The target is a DUF732 domain-containing protein from Mycobacteriaceae.

Target sequence: MSLRSLARESAPAAIASAAAALVMAFGGAPHASAAPAPELEYLYNVMVRRHYNFPNSTEALNYGYGICDKVSRGESYGHLMGDLRSDLATSDEGEASYLMSYSVNLLCPQSIWQLRNSAAQYRPPAP

Starting minibinder sequence: MRRRRVFRRLMREFRRAYRRKLRELRRQGLEDRARDLEELMSLAEEMMRGLFRRGAPPEVMEALHNSGMRLMQ

Predicted structure:
């Protein structure tokens, strides 16, 4: 709900963004990708399968790459968990964990171990 | 040419699959997810057209197609 109210952007921008990302994945993107359409797979999981309520594909991708930037800069799993639970307006750590996993595994796989290492140190809050 | 024939076949198969998924979502009352799927399928079609226009070999187009088909299972 809160993600939708802040980011009503036009569909043309979303289409252009996705096309550019695909070219980066195939033709010369600085970020390595083994899958031919990792951004499409990310978008399907977060917008259709789990439906995190992003207003459009551009905002969903921006959010996922934002998670990637935070991980690459060393933000811990616990801080990310707090950020995502606040943004999603949820206490469900599982929903936040899925979004983190989709983002890193599909959009920035080079950072998988950085996220996993900090997740191994994470202690959920006591009930 | 083989490239064009592959492209047309993959587009037909992809459209058939996503229309089936759309019907499934709408039957379940999930109209907002159906609308998001329509946006994503338009995006995927444009990606495939872009690959075709840039001369991508059939194997690359098939990989994108197979990835999309796997998601809609």
């Amino acid at each position: 709900m809160s993600l939708r109210s802040l980011a009503r952007e036009s569909a043309p921008a979303a289409i252009a963004s996705a096309a550019a990302a695909l070219v980066m994945a195939f033709g010369g993107a600085p970020h390595a990708s083994a899958a031919p359409a990792p951004e499409l797979e990310y978008l399907y999981n977060v917008m259709v399968r789990r439906h995190y309520n992003f207003p459009n594909s551009t905002e969903a991708l921006n959010y996922g790459y934002g998670i990637c930037d935070k991980v690459s800069r060393g933000e811990s799993y616990g801080h990310l968990m707090g950020d995502l639970r606040s943004d999603l307006a949820t206490s469900d750590e599982g929903e936040a964990s899925y979004l983190m996993s989709y983002s890193v595994n599909l959009l920035c796989p080079q950072s998988i171990w950085q996220l996993r290492n900090s997740a191994a140190q994470y202690r959920p809050p006591a009930p | 040419m083989r490239r064009r024939r592959v492209f047309r076949r993959l587009m037909r198969e992809f459209r058939r699959a996503y229309r089936r998924k759309l019907r499934e979502l709408r039957r379940q009352g999930l109209e907002d997810r159906a609308r998001d799927l329509e946006e994503l399928m338009s995006l995927a079609e444009e990606m495939m057209r872009g690959l075709f226009r840039r001369g991508a070999p059939p194997e690359v187009m098939e990989a994108l197609h197979n990835s999309g088909m796997r998601l809609m299972q």

Every structure and every effect on binding described here comes from computation, not from experiment.

The first round makes the mutation Ala63Ser in the binder's third helix, where the alanine has no lasting contact with the target. When modeled, it appears to leave binding about the same. The serine finds no partner either, although binder Leu40 picks up a contact with target Met47. A small change off the interface probably matters little, and the starting design remains the running best.

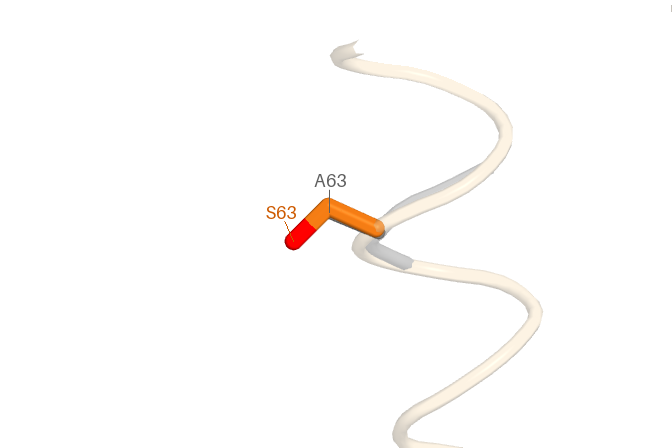
Ala63Ser, with the old side chain gray and the new one orange; target residues, otherwise blue, are too distant to draw. In every panel, a dashed line is a polar contact in that particular model; a bond that most other predictions lack is treated as absent in the text.

Next comes Leu25His in the first helix, where the leucine only grazes target Val48. The prediction places it below the running best. With histidine, the binder has no reliable placement on the target. So faint a contact hardly explains this, though a polar ring might disturb packing among the binder's own helices.

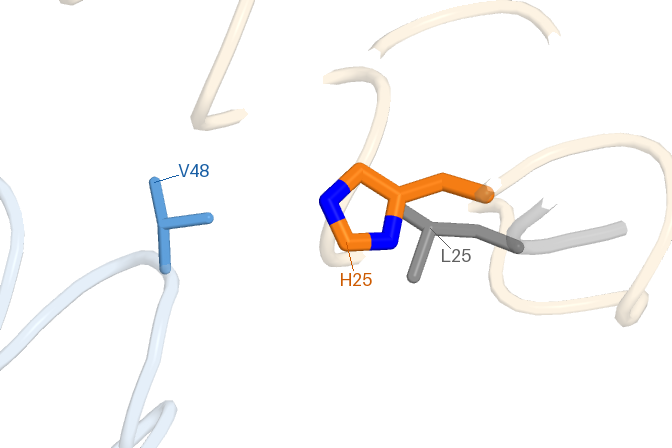
Leu25His near target Val48.

Leu37Phe and Ala63Met are made together. Binder Leu37, in the second helix, rests against target Tyr44 and Val48, while Ala63 has no steady partner. This variant is predicted to be a much weaker binder, and no dependable complex emerges. The ring may be too bulky for the leucine's space, but the methionine could share the blame.

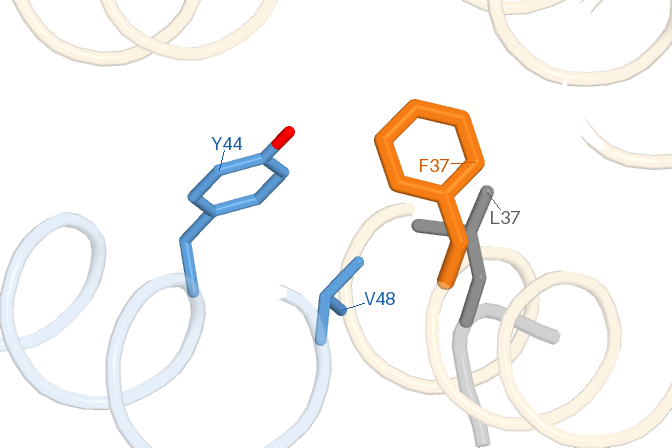
Leu37Phe beside target Tyr44 and Val48.

Leu40Phe changes a second-helix residue lying against target Leu43 and Tyr44. Swapped into the running best, it boosts predicted binding and is carried forward. The binder shifts, and the ring meets target Leu40 and Tyr44. Binder Asp36 now reaches target Val48, and binder Met47 reaches target Glu39 and Leu40. Meanwhile, binder Arg33 gives up its contact with target His51 and its hydrogen bonds to the backbone of Val48 and Arg49. Broader nonpolar packing seems to outweigh those losses.

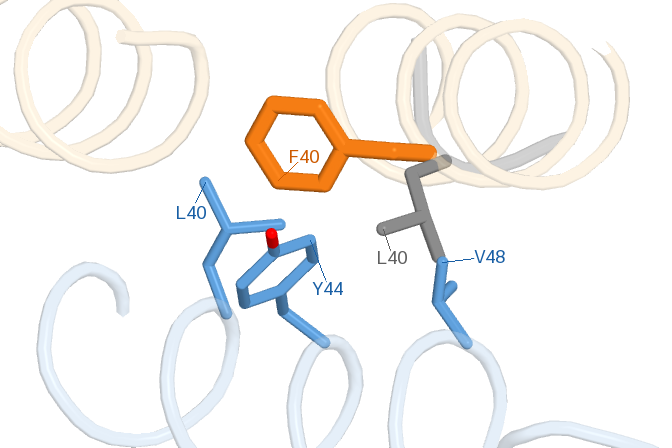
Leu40Phe with target Leu40, Tyr44 and Val48.

The next round pairs Phe40Glu with Leu71Phe. Binder Phe40 touches target Leu40 and Tyr44, and Leu71, in the third helix, touches both of these and target Glu41. Predicted affinity falls steeply from the running best, and the binding arrangement becomes uncertain. Burying a charge against nonpolar side chains is a likely cost, although the larger residue at 71 may also interfere.

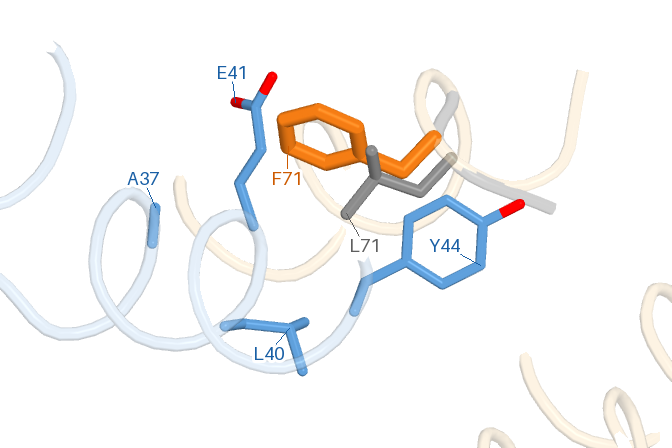
Leu71Phe among target Ala37, Leu40, Glu41 and Tyr44.

Phe40Met alone replaces the ring that sits on target Leu40 and Tyr44. It is expected to leave the binder holding the target less tightly. Methionine keeps only the Tyr44 contact, while binder Glu39 gains one with target Val48. A broad, rigid ring apparently covers this patch better than either methionine or the original leucine.

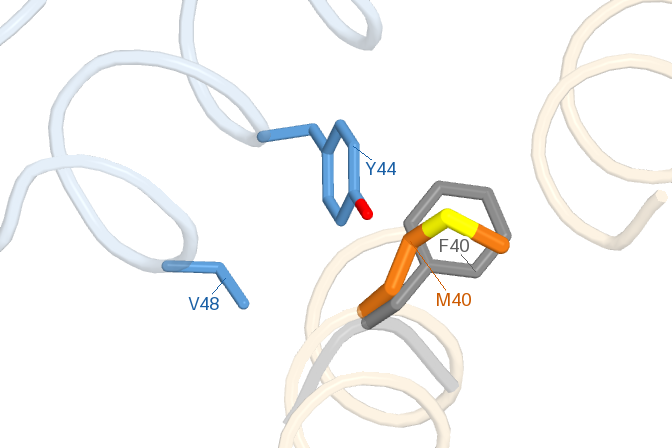
Phe40Met beside target Tyr44 and Val48.

Asp36Tyr and Arg70Ala replace two charged residues. Binder Asp36, in the second helix, touches target Val48 and hydrogen-bonds to His51, while binder Arg70, in the third, forms a salt bridge with target Glu41. Modeled together, the mutations appear to impair binding severely. No trustworthy placement is found, possibly because two polar anchors are removed at once.

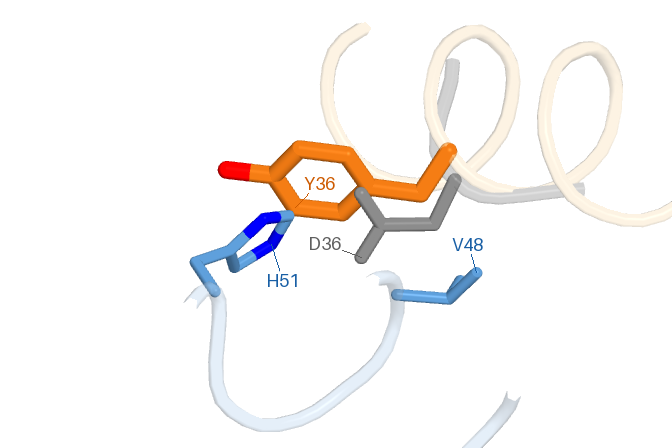
Asp36Tyr with target Val48 and His51.

Asp36Leu changes only the aspartate that meets target Val48 and His51. The calculation puts it far below the running best, again without a well-defined complex. Leucine could suit the valine, but its side chain cannot hydrogen-bond to the histidine. Taken with the tyrosine variant, this suggests that position 36 prefers a short polar group.

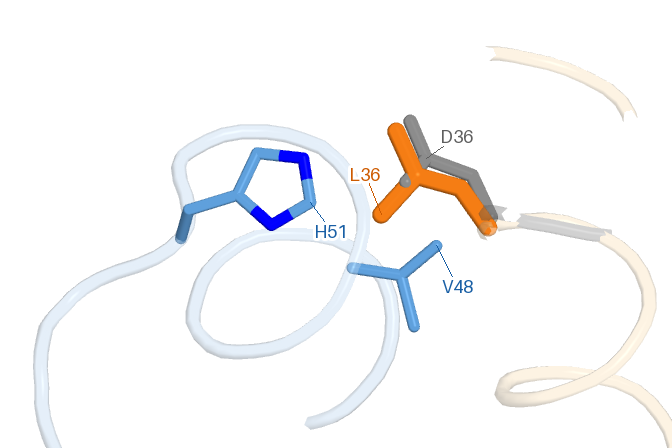
Asp36Leu with target Val48 and His51.

Ala44Val enlarges a second-helix residue that touches target Leu40. The variant is predicted to be a much stronger binder and becomes the running best. Valine keeps the same partner, and binder Leu43 now meets target Leu40 too. The two added methyl groups probably fill spare room around that leucine, burying more nonpolar surface with a side chain that has little flexibility to lose.

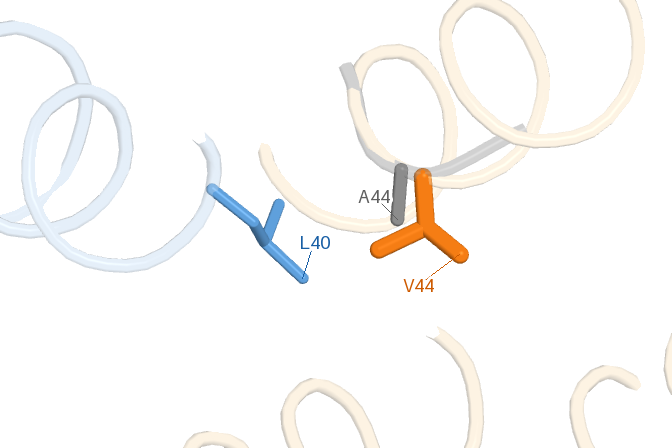
Ala44Val against target Leu40.

Leu71Val shortens a residue that lies against target Glu41 and Tyr44 and hydrogen-bonds to that tyrosine through its backbone. Introduced into the running best, it sharply impairs computed binding. Valine retains only the packing against Tyr44. Farther away, binder Asp36 loses its hydrogen bond to target His51, and binder Phe40 loses a contact it has by now made with target Val48. Leucine's reach may help seat this whole end of the interface.

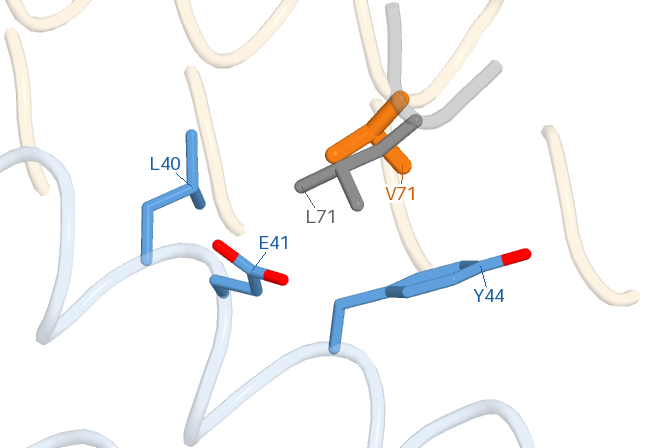
Leu71Val with target Leu40, Glu41 and Tyr44.

Phe40Leu is then combined with Val60Phe. Binder Phe40 spans target Leu40, Tyr44 and Val48, and binder Val60, in the third helix, sits on target Pro36. Modeled affinity shows a large decline, and the binder has no clear position. Leucine has already fared less well than phenylalanine at 40, and a ring at 60 may add crowding, but their shares cannot be separated.

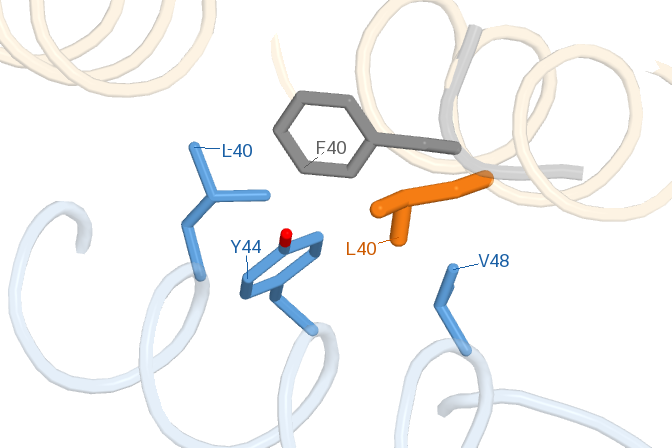
Phe40Leu with target Leu40, Tyr44 and Val48.

Another round joins Asp32Glu with Leu64Val. Binder Asp32, in the second helix, has no persistent partner at this stage, while Leu64, in the third, touches target Pro36 and Leu40. The pair is expected to tighten binding, and both mutations are carried forward. Binder Glu32 also lacks a steady contact, whereas Val64 settles against target Pro36 and Ala37. A compact side chain may fit these small residues better, though neither mutation is tested alone.

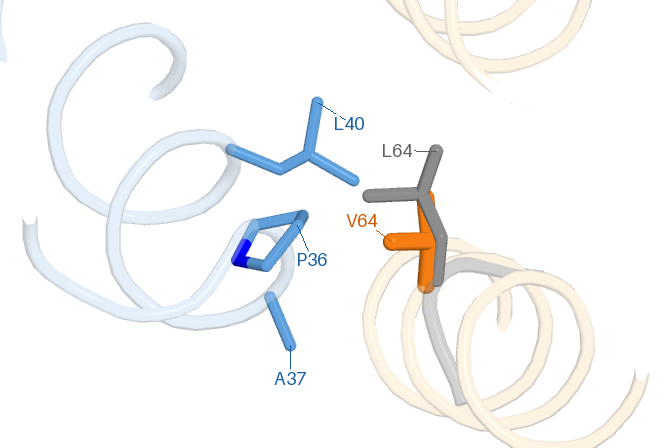
Leu64Val with target Pro36, Ala37 and Leu40.

Leu71Asn puts an amide in place of the leucine that meets target Glu41 and Tyr44. In the model, it appears to weaken binding greatly. Asparagine still touches Tyr44, but the Glu41 contact and the backbone hydrogen bond disappear, while binder Glu39 gains a contact with target Val48. Like valine, asparagine probably offers too little nonpolar reach.

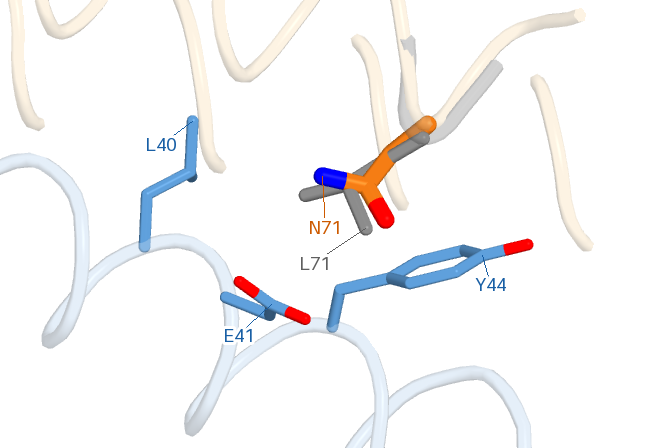
Leu71Asn with target Leu40, Glu41 and Tyr44.

Met47Asn alters a second-helix residue stretched across target Pro36, Glu39 and Leu40. The prediction ranks it far beneath the running best. Asparagine merely brushes target Leu40, the binder shifts, and its Phe40 loses target Val48. A short polar side chain seems unable to cover the surface that the long, adaptable methionine buries.

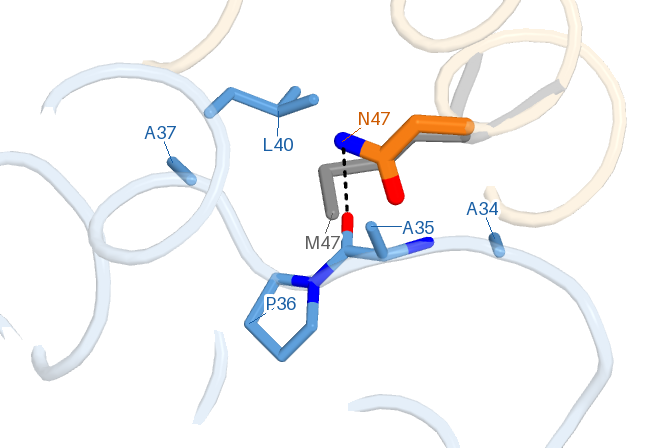
Met47Asn near target Pro36, Ala37 and Leu40.

Leu43Phe and Leu51Lys both fall in the second helix, where binder Leu43 meets the target's own Leu43 and binder Leu51 meets target Pro36. This variant is computed to be a far weaker binder, with no convincing bound arrangement. The cause could be extra bulk at 43, a charge beside the nonpolar proline ring, or both.

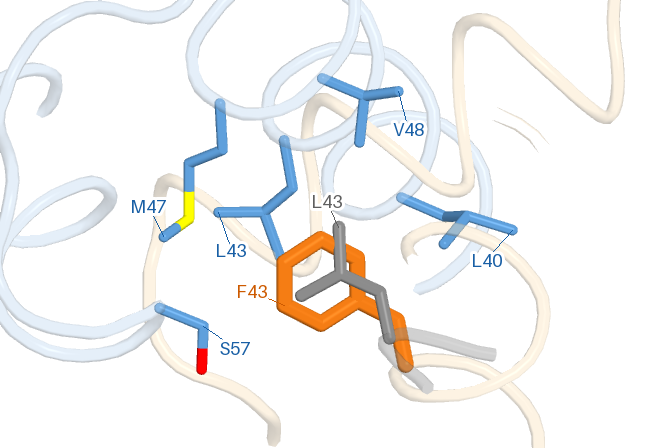
Leu43Phe among target Leu40, Leu43, Met47, Val48 and Ser57.

Val64Ile adds one carbon to the residue resting on target Pro36 and Ala37. Placed in the running best, it strongly reduces predicted binding. Isoleucine touches target Ala37 and Leu40 but leaves Pro36, and binder Glu46 loses a hydrogen bond to target Ser57. The space here may be so snug that a longer side chain disturbs distant contacts.

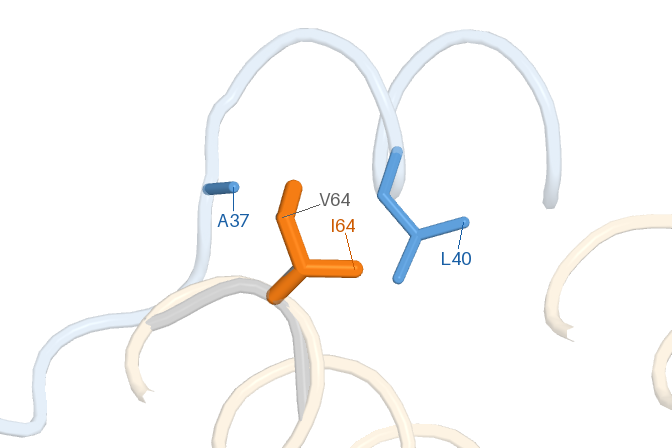
Val64Ile beside target Ala37 and Leu40.

Val64Arg and Gly68Trp change the third helix, where the valine contacts target Pro36 and Ala37 and the glycine just skims target Leu40. Predicted affinity drops far below that of the running best. The binder docks differently, with tryptophan against target Ala37 and Leu40 and arginine scarcely reaching Ala37. Two large side chains probably prevent the earlier close approach, though either could be responsible.

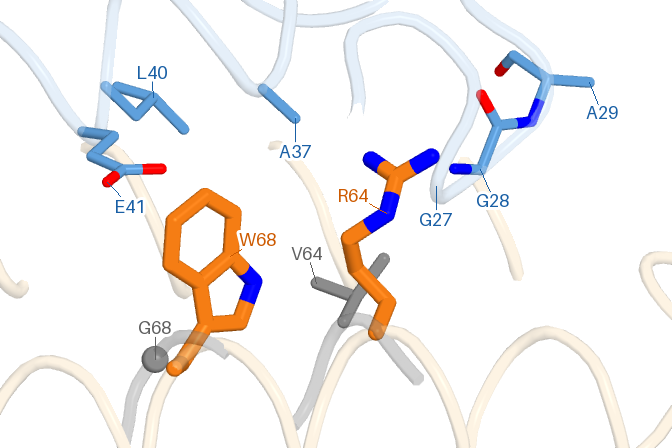
Val64Arg and Gly68Trp near target Ala37, Leu40 and Glu41.

The best design overall carries Asp32Glu, Leu40Phe, Ala44Val and Leu64Val, and it is predicted to bind far better than the starting design, with a well-defined interface.

Final sequence: MRRRRVFRRLMREFRRAYRRKLRELRRQGLEERARDLEEFMSLVEEMMRGLFRRGAPPEVMEAVHNSGMRLMQ

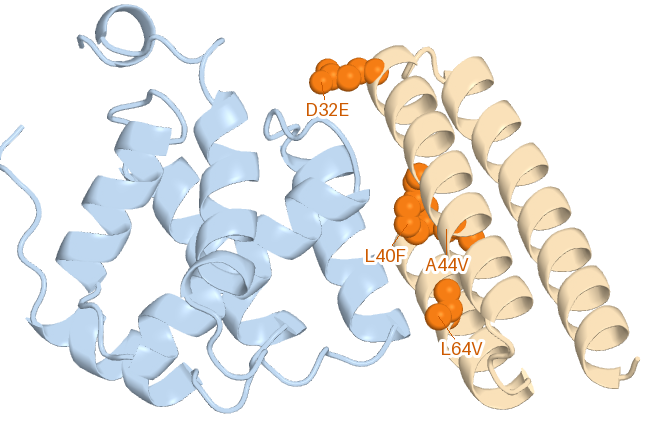
The final complex, with the target pale blue, the binder pale orange and the mutated side chains as orange spheres.

The predictions favor a binder whose second and third helices lay a closely fitted nonpolar face along the target's helical stretch from Pro36 to Val48. At the center, they favor an aromatic ring at binder position 40, spanning target Leu40, Tyr44 and Val48, with valine at 44 and a long methionine at 47 closing around target Leu40. Binder Leu43 adds packing alongside. Binder Leu51, Val60 and a compact Val64 gather around target Pro36, while position 71 does best with leucine against target Glu41 and Tyr44. The favored polar contacts are hydrogen bonds from binder Asp36 to target His51 and from binder Glu46 to target Ser57, although position 46 is never varied.

The predictions argue against shorter or polar residues at binder positions 47 and 71, losing the ring at 40, making 36 nonpolar, enlarging 64, and placing histidine at 25. Charges at 40 or 51 and bulky rings at 37, 43, 60, 68 or 71 also look unfavorable, but that evidence comes only from paired mutations.